# Recognising an SRCR domain with a nanobody

A binder that covers hydrophobic side chains must also satisfy the polar groups buried with them. On this SRCR domain-containing protein from Percomorphaceae, a leucine and a phenylalanine lay among serines, threonines and exposed backbone, so a nanobody had to match both kinds of chemistry. Every structure and binding outcome here was computed, and none was measured.

Target: MEKRVKKLKLLLLFSRLSSRAILVWGKGFGGSHHTDPHSCQGRVEIHFQGQWGTVCDDDWDLNDASVVCLQTGCGNAIAAHTNSFFGHGTGPIFLDNVNCTSTEFNLASCKSLGWGKHNCGHHEDDAGVTCSLS

Starting nanobody: QVQLVETGGGSVQAGDSLTLSCAASERTFSIIAMGWYRQVPGKEREPVAALRWDSGRTNYADSVEGRFTISRDNAKNTMYLRMSSLKPEDTAVYYCAALVRSSYRNTKDYWGQGTQVTVSS

Computed backbone of the complex, before any changes:
């Protein structure tokens, strides 16, 4: 049985200004995993317009992972994972070709193709991270 | 609950230097990172520089690398942006931002009201 991170109340205009991210172990290993307060690794999911969605792994690198680890309070990036290493998400794919410079406080501030724009098709390419405080 | 106050903005000539300050009004030990964003009217806010509070590690946007220096004073809970060799394209409203731990493995970002920097040729 899959479990999903509970969404915040929808205030669309204000949620566009306050972007959040979480790290999720997916169900790709025949089970499910949630954000564990003792673990700082998983599939990257971001909140946009009242929904949680994934990030496609095109050009996904340590700079990008570094921003996620910072945003989630998980320290430094150790690894940037591709090909749905932590399992497949099920929501929309919100970002692709993310190109962070490590100056950003959140993934939404990094350059990308724009919200909802991607060429990834399926969730075989969901980006993940391993952070130092995992 | 974190309040950020920017000071030091103003009008200068191309090639001049200017230092921005951002004072945080709350507990120093909950701040994870601070940084500067800037916004030109009609464009989205862009990151300029960031400083990790625990390690002192700094990062800069390519457009300001080598010209801008971010630093801190832990005793005053204040971050600075020294901007040298200013160019007209550096004209923007500069926003201080702080990333603060709100609970275990959770953070919240806070923003200042912005300070105008104008660089004339």
């Amino acid at each position: 049985m899959e479990k999903r991170v509970k969404k915040l109340k929808l205030l669309l205009l204000f949620s566009r200004l306050s972007s959040r991210a979480i790290l999720v172990w997916g169900k790709g290993f025949g089970g499910s995993h949630h954000t564990d307060p003792h673990s700082c690794q998983g599939r990257v999911e971001i909140h946009f317009q009242g929904q949680w969605g994934t990030v496609c792994d095109d050009d996904w690198d340590l700079n990008d992972a570094s921003v996620v680890c910072l945003q989630t309070g998980c320290g430094n990036a150790i690894a940037a994972h591709t090909n749905s290493f932590f399992g497949h998400g099920t929501g929309p794919i919100f970002l692709d070709n993310v190109n962070c410079t490590s100056t950003e406080f959140n993934l939404a501030s990094c350059k990308s193709l724009g919200w909802g724009k991607h060429n990834c098709g399926h969730h075989e390419d969901d980006a993940g991270v391993t952070c130092s405080l995992s | 609950q974190v309040q950020l106050v920017e000071t030091g903005g103003g009008s200068v000539q191309a090639g001049d230097s200017l230092t921005l300050s951002c004072a945080a009004s709350e507990r120093t030990f909950s701040i994870i990172a601070m940084g500067w964003y800037r916004q030109v009217p009609g464009k989205e806010r862009e990151p300029v520089a960031a400083l990790r509070w625990d390690s002192g590690r700094t990062n800069y946007a390519d457009s300001v690398e080598g010209r801008f220096t971010i630093s801190r004073d832990n005793a005053k809970n204040t971050m600075y942006l020294r901007m040298s060799s200013l160019k007209p394209e550096d004209t923007a409203v500069y926003y201080c931002a702080a990333l603060v731990r709100s609970s275990y493995r959770n953070t919240k970002d806070y923003w200042g009201q912005g300070t105008q920097v104008t660089v004339s040729s």

Both chains are numbered sequentially, without an antibody numbering scheme. At the outset, binder A33, A97 and L99 lay against target F105, while CDR3 reached toward target P37, Q71 and L133. Each mutant was built on the best design so far, called the parent.

## 1. G35S/R52L/A98S/R105I

G35S/R52L/A98S/R105I was predicted to bind worse than the parent. Binder R52 had hydrogen-bonded to target N76, and binder R105 to the backbone of target L133. Aliphatic side chains could supply neither bond, but the mutant had no reliable pose in which to check this explanation.

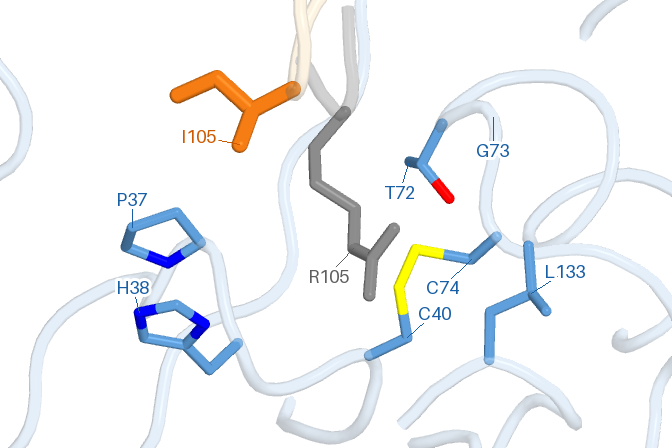
R105I overlaid on the parent's pose near target P37, C40 and L133, with the old side chain gray, the new one orange and target residues blue. These views use one predicted model apiece and draw its polar contacts as dashes; a bond that most other predictions lack is treated as absent in the text.

## 2. A33Y/N59L/L99Y/Y104W

With A33Y/N59L/L99Y/Y104W, predicted binding worsened. Binder A33 and L99 had both rested on target F105, and two tyrosines may have crowded it. No dependable arrangement emerged to separate their effects from the others.

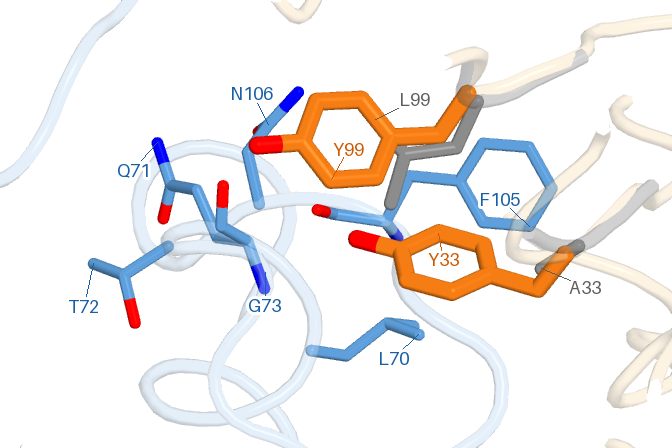
A33Y and L99Y overlaid on the parent's pose near target L70 and F105.

## 3. A50T/L99F/Y104N/R105Y

A50T/L99F/Y104N/R105Y loosened the predicted hold. The binder's leucine between target L70 and F105 became a rigid ring, and both CDR3 residues touching target P37 changed. Either could have spoiled the fit, which was left undefined.

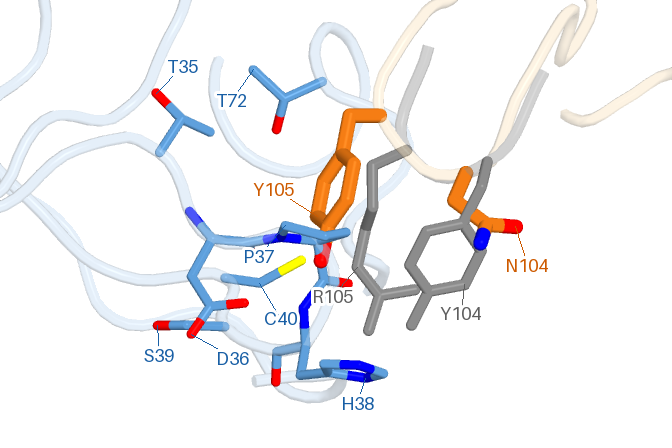
R105Y and Y104N overlaid on the parent's pose near target P37, H38 and C40.

## 4. G35A/R101H/T107I

G35A/R101H/T107I was judged a weaker predicted binder than the parent. Binder T107 had hydrogen-bonded to the backbone of target Q71. Isoleucine keeps threonine's branching but lacks its hydroxyl, a plausible cost, although the mutant could not be placed with confidence.

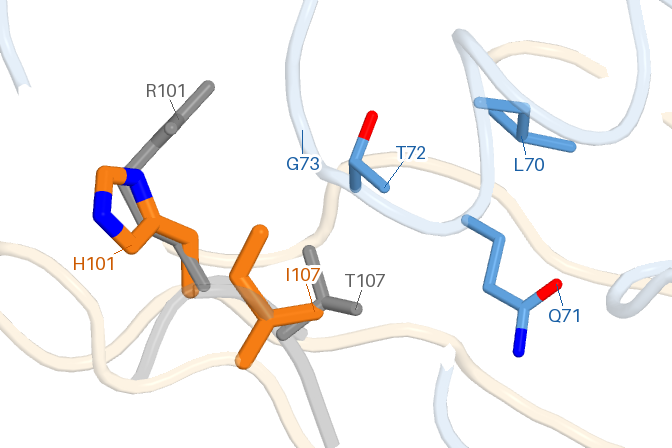
T107I and R101H overlaid on the parent's pose near target Q71, T72 and G73.

## 5. R52Y/A98S/R101W

Under R52Y/A98S/R101W, computed binding declined, and no pose was trustworthy. Binder R52 had combined packing on target L70 with a bond to target N76, a double role that a stiff tyrosine might not reproduce. Binder A98 and R101 had only grazed the target.

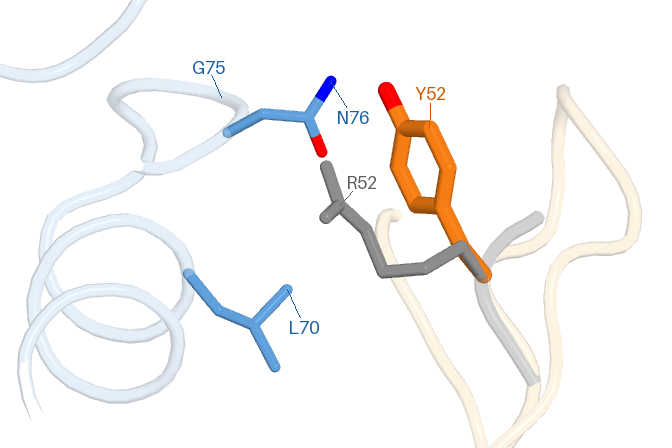
R52Y overlaid on the parent's pose near target L70 and N76.

## 6. A33F/G35M/N106S

A33F/G35M/N106S weakened the modelled grip and left the pose uncertain. Binder N106 had scarcely met target T72. The other two mutations enlarged small binder residues beside target F105, again suggesting crowding.

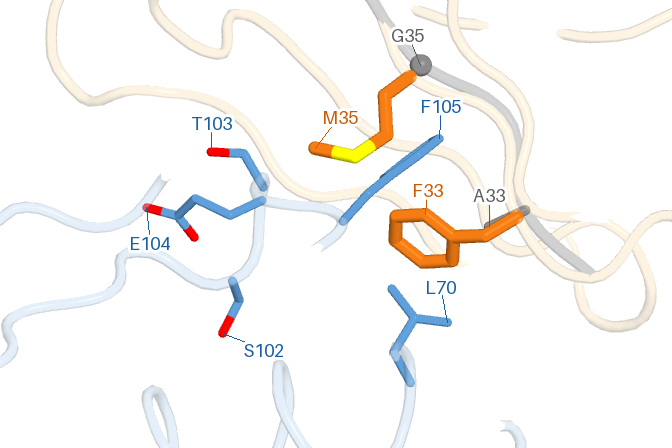
A33F and G35M overlaid on the parent's pose near target L70 and F105.

## 7. I32L/M34V/N59F

I32L/M34V/N59F was predicted to bind far better and became the parent. Binder F59 lay on target S102 and T103 as the asparagine had, perhaps covering them more fully with its flat ring. Binder residues 32 and 34 remained marginal contacts. Binder R52 switched its hydrogen bond from target N76 to S66, and binder Y37 lost its bond to target S109. The gain could not be assigned to any one mutation.

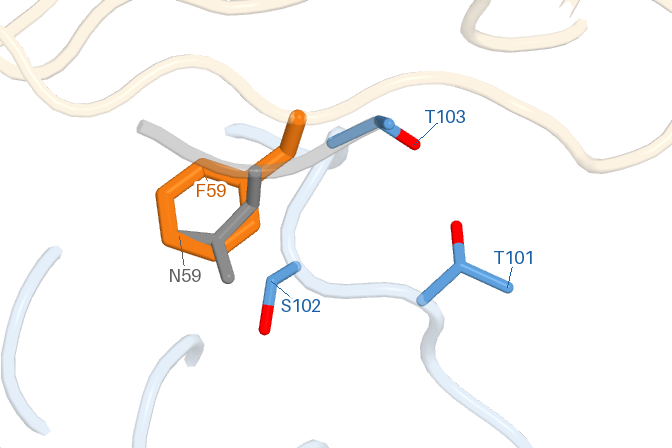
N59F beside target T101, S102 and T103.

## 8. G35N/Y104D/T107F

With G35N/Y104D/T107F, predicted binding fell sharply, leaving no credible pose. Binder Y104, now resting on target H38, gave up its ring for a carboxylate, which is costly to bury. Binder T107 lost the hydroxyl that had probably bonded to target Q71.

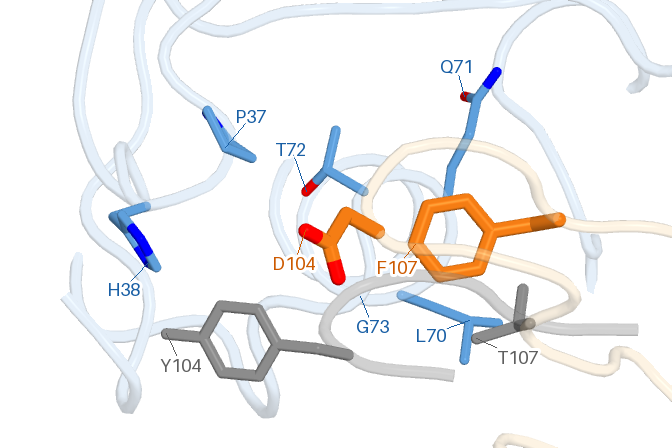
T107F and Y104D near target H38 and Q71, overlaid on the parent's pose.

## 9. A97L/S102R/K108L/Y110F

A97L/S102R/K108L/Y110F tightened the predicted hold, and all four mutations were carried forward. Only binder residue 97 made steady contact, and leucine may have filled space beside target F105 that alanine had left empty. Binder A50 also came to touch that ring, and binder Y37 regained its bond to target S109. Binder Y104 and T107 stopped packing against target H38 and Q71, respectively.

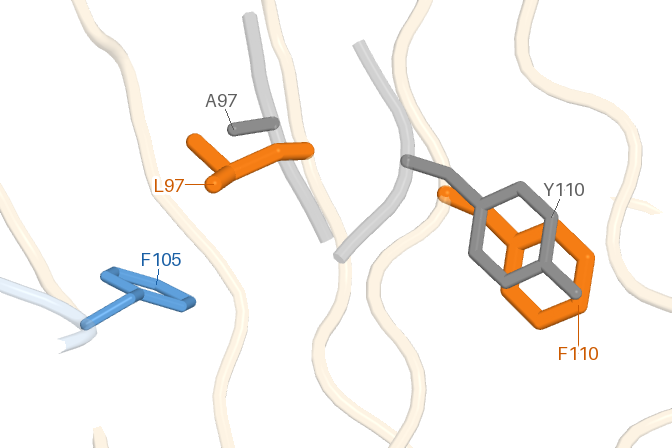
A97L and Y110F, shown with target F105.

## 10. R27F/R105A

R27F/R105A was judged a stronger predicted binder and replaced the parent. Binder R105 had spread across target P37, S39, C40 and C74, whereas alanine touched only H38. Binder Y104 now met target C40 and bonded to the backbone of target L133, while binder N106 formed a main-chain hydrogen bond with target T72.

Removing bulk may have let CDR3 settle closer, consistent with the poorer results of mutants carrying isoleucine or tyrosine here. Binder residue 27 made no steady contact, but a contribution from it could not be excluded.

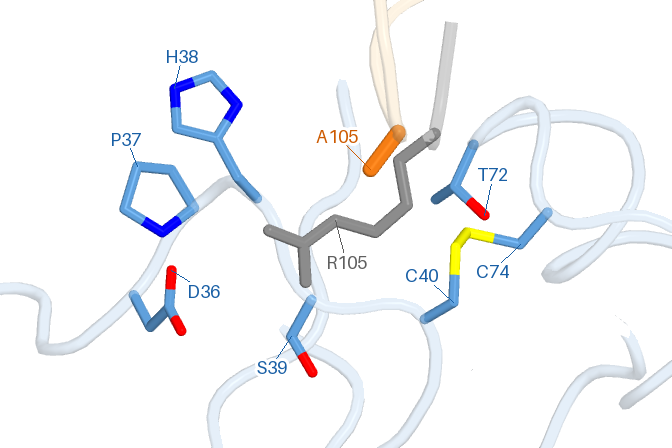
R105A near target P37, H38, S39, C40 and C74.

## 11. L99S/Y104S

Under L99S/Y104S, computed binding deteriorated greatly, with no well-defined complex. Serine was probably too small and polar to replace binder L99 against target L70 and F105, and too short to reach target L133 from binder position 104.

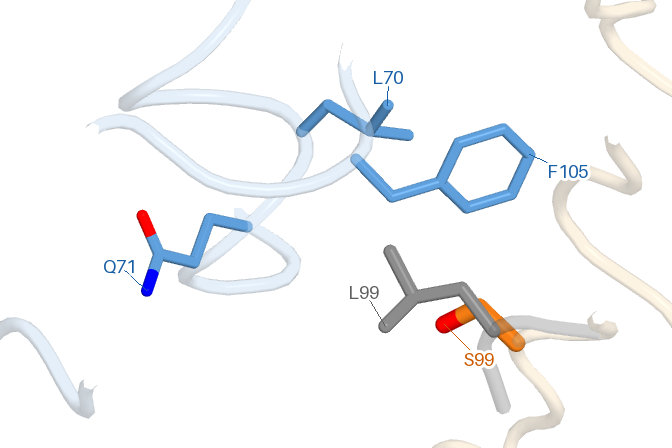
L99S overlaid on the parent's pose near target L70, Q71 and F105.

## 12. G35R/L97I/Y104P/L108F

G35R/L97I/Y104P/L108F left the modelled grip far looser and the pose unresolved. The binder gained a bulky charge and a differently branched side chain beside target F105. Proline could not donate binder Y104's bond to target L133, and binder L108, by now touching target R16, was also replaced. Any of these could have mattered.

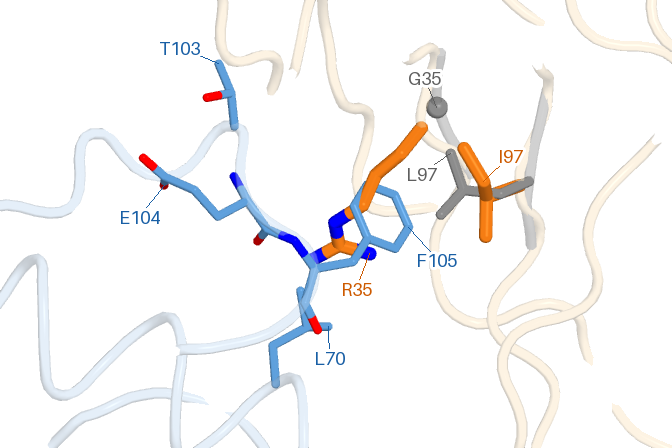
G35R and L97I overlaid on the parent's pose near target F105.

## 13. R52L/L108R

R52L/L108R was predicted to bind far worse than the parent. Leucine at binder position 52 could not bond to target S66, and arginine at 108 would have brought a like charge toward target R16. Without a reliable pose, both explanations remained inferences.

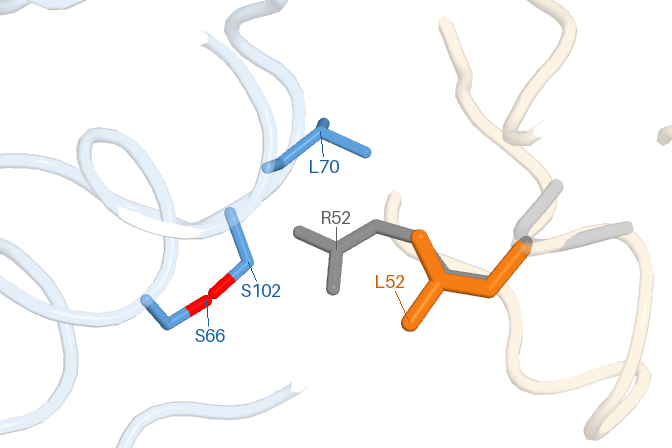
R52L overlaid on the parent's pose near target S66 and L70.

## 14. R52M/L99S

With R52M/L99S, predicted binding dropped steeply, and no convincing arrangement remained. Both binder residues had covered target L70. Methionine retained a flexible chain but lacked arginine's donors for target S66, while serine probably left a hydrophobic gap.

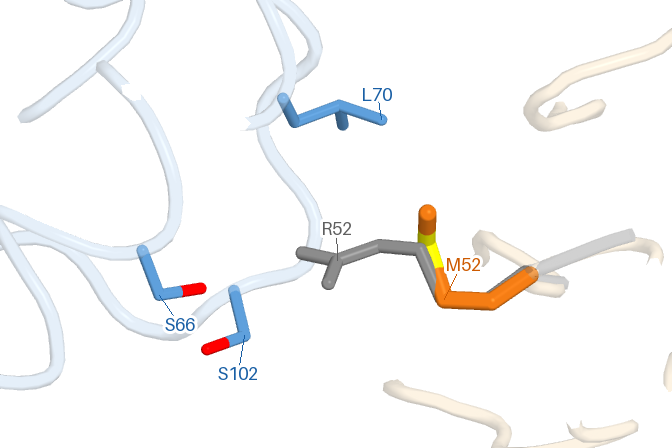
R52M overlaid on the parent's pose near target S66 and L70.

## 15. R102P/Y104L

R102P/Y104L loosened the predicted hold. Binder L104 made no steady contact where tyrosine had engaged target C40 and L133. Binder A105 also left target H38, and binder N106 lost its bond to target T72. The tyrosine may have anchored this stretch of CDR3, although proline at the non-contacting binder position 102 could also have reshaped it.

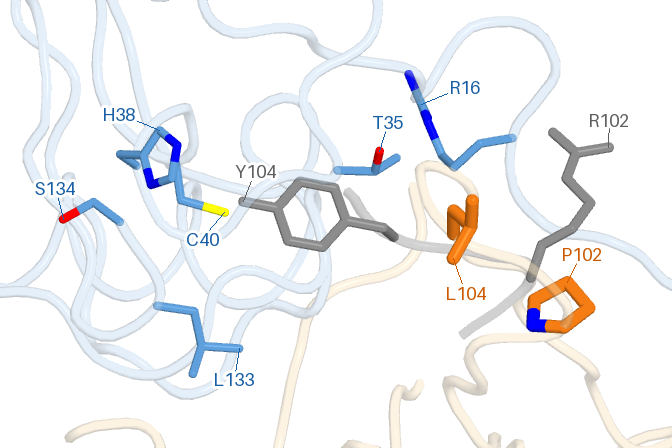
Y104L and R102P near target H38, C40 and L133.

## 16. V34N/R52V/Y104H/T107Q

V34N/R52V/Y104H/T107Q was judged a far weaker predicted binder, with no dependable pose. It replaced the binder residues that bonded to target S66, L133 and Q71. Valine has no side-chain donor, and histidine and glutamine, though polar, probably placed theirs at unsuitable distances.

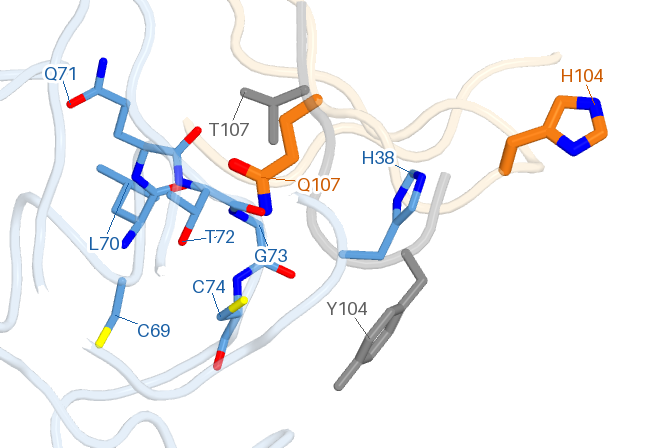
T107Q and Y104H overlaid on the parent's pose near target H38, Q71 and T72.

## What the target asked of a binder

Mutant 10 was the best overall, carrying R27F/I32L/M34V/N59F/A97L/S102R/R105A/K108L/Y110F. It was predicted to bind far better than the starting nanobody, with moderate confidence in its interface.

Final nanobody: QVQLVETGGGSVQAGDSLTLSCAASEFTFSILAVGWYRQVPGKEREPVAALRWDSGRTFYADSVEGRFTISRDNAKNTMYLRMSSLKPEDTAVYYCLALVRRSYANTLDFWGQGTQVTVSS

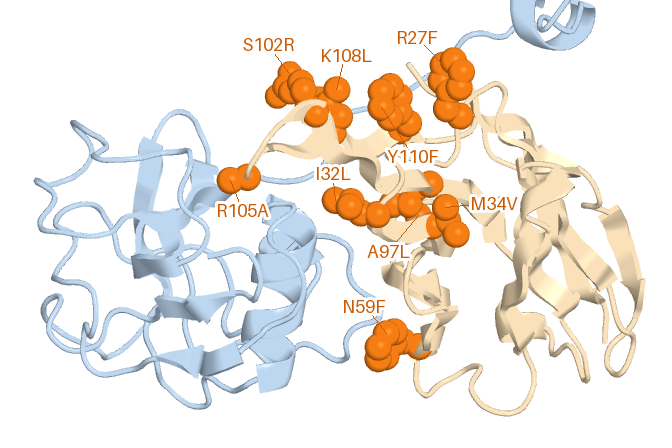
The final complex, with the target pale blue, the binder pale orange and side chains that differ from the start as orange spheres.

The predictions favored a close aliphatic fit around target L70 and F105, supplied by alanines at binder positions 33 and 50 and leucines at 97 and 99. Nearby, they favored phenylalanine at binder position 59 against target S102 and T103. Binder L108 lay against target R16, and a small residue at binder position 105 appeared to suit the loop around target H38.

The favored design surrounded this core with hydrogen bonds. Binder R52 reached target S66, Y37 reached S109, and D109 reached S18. Binder T107, N106, R101 and Y104 engaged the target backbone at Q71, T72, G73 and L133, respectively.

The predictions disfavored mutants with aromatic rings at binder position 33 or 99, serine at 99, any tested side chain in place of G35, or replacements for R52, Y104 or T107. Because mutations always came in groups, these preferences were inferred from recurring patterns, and none was isolated.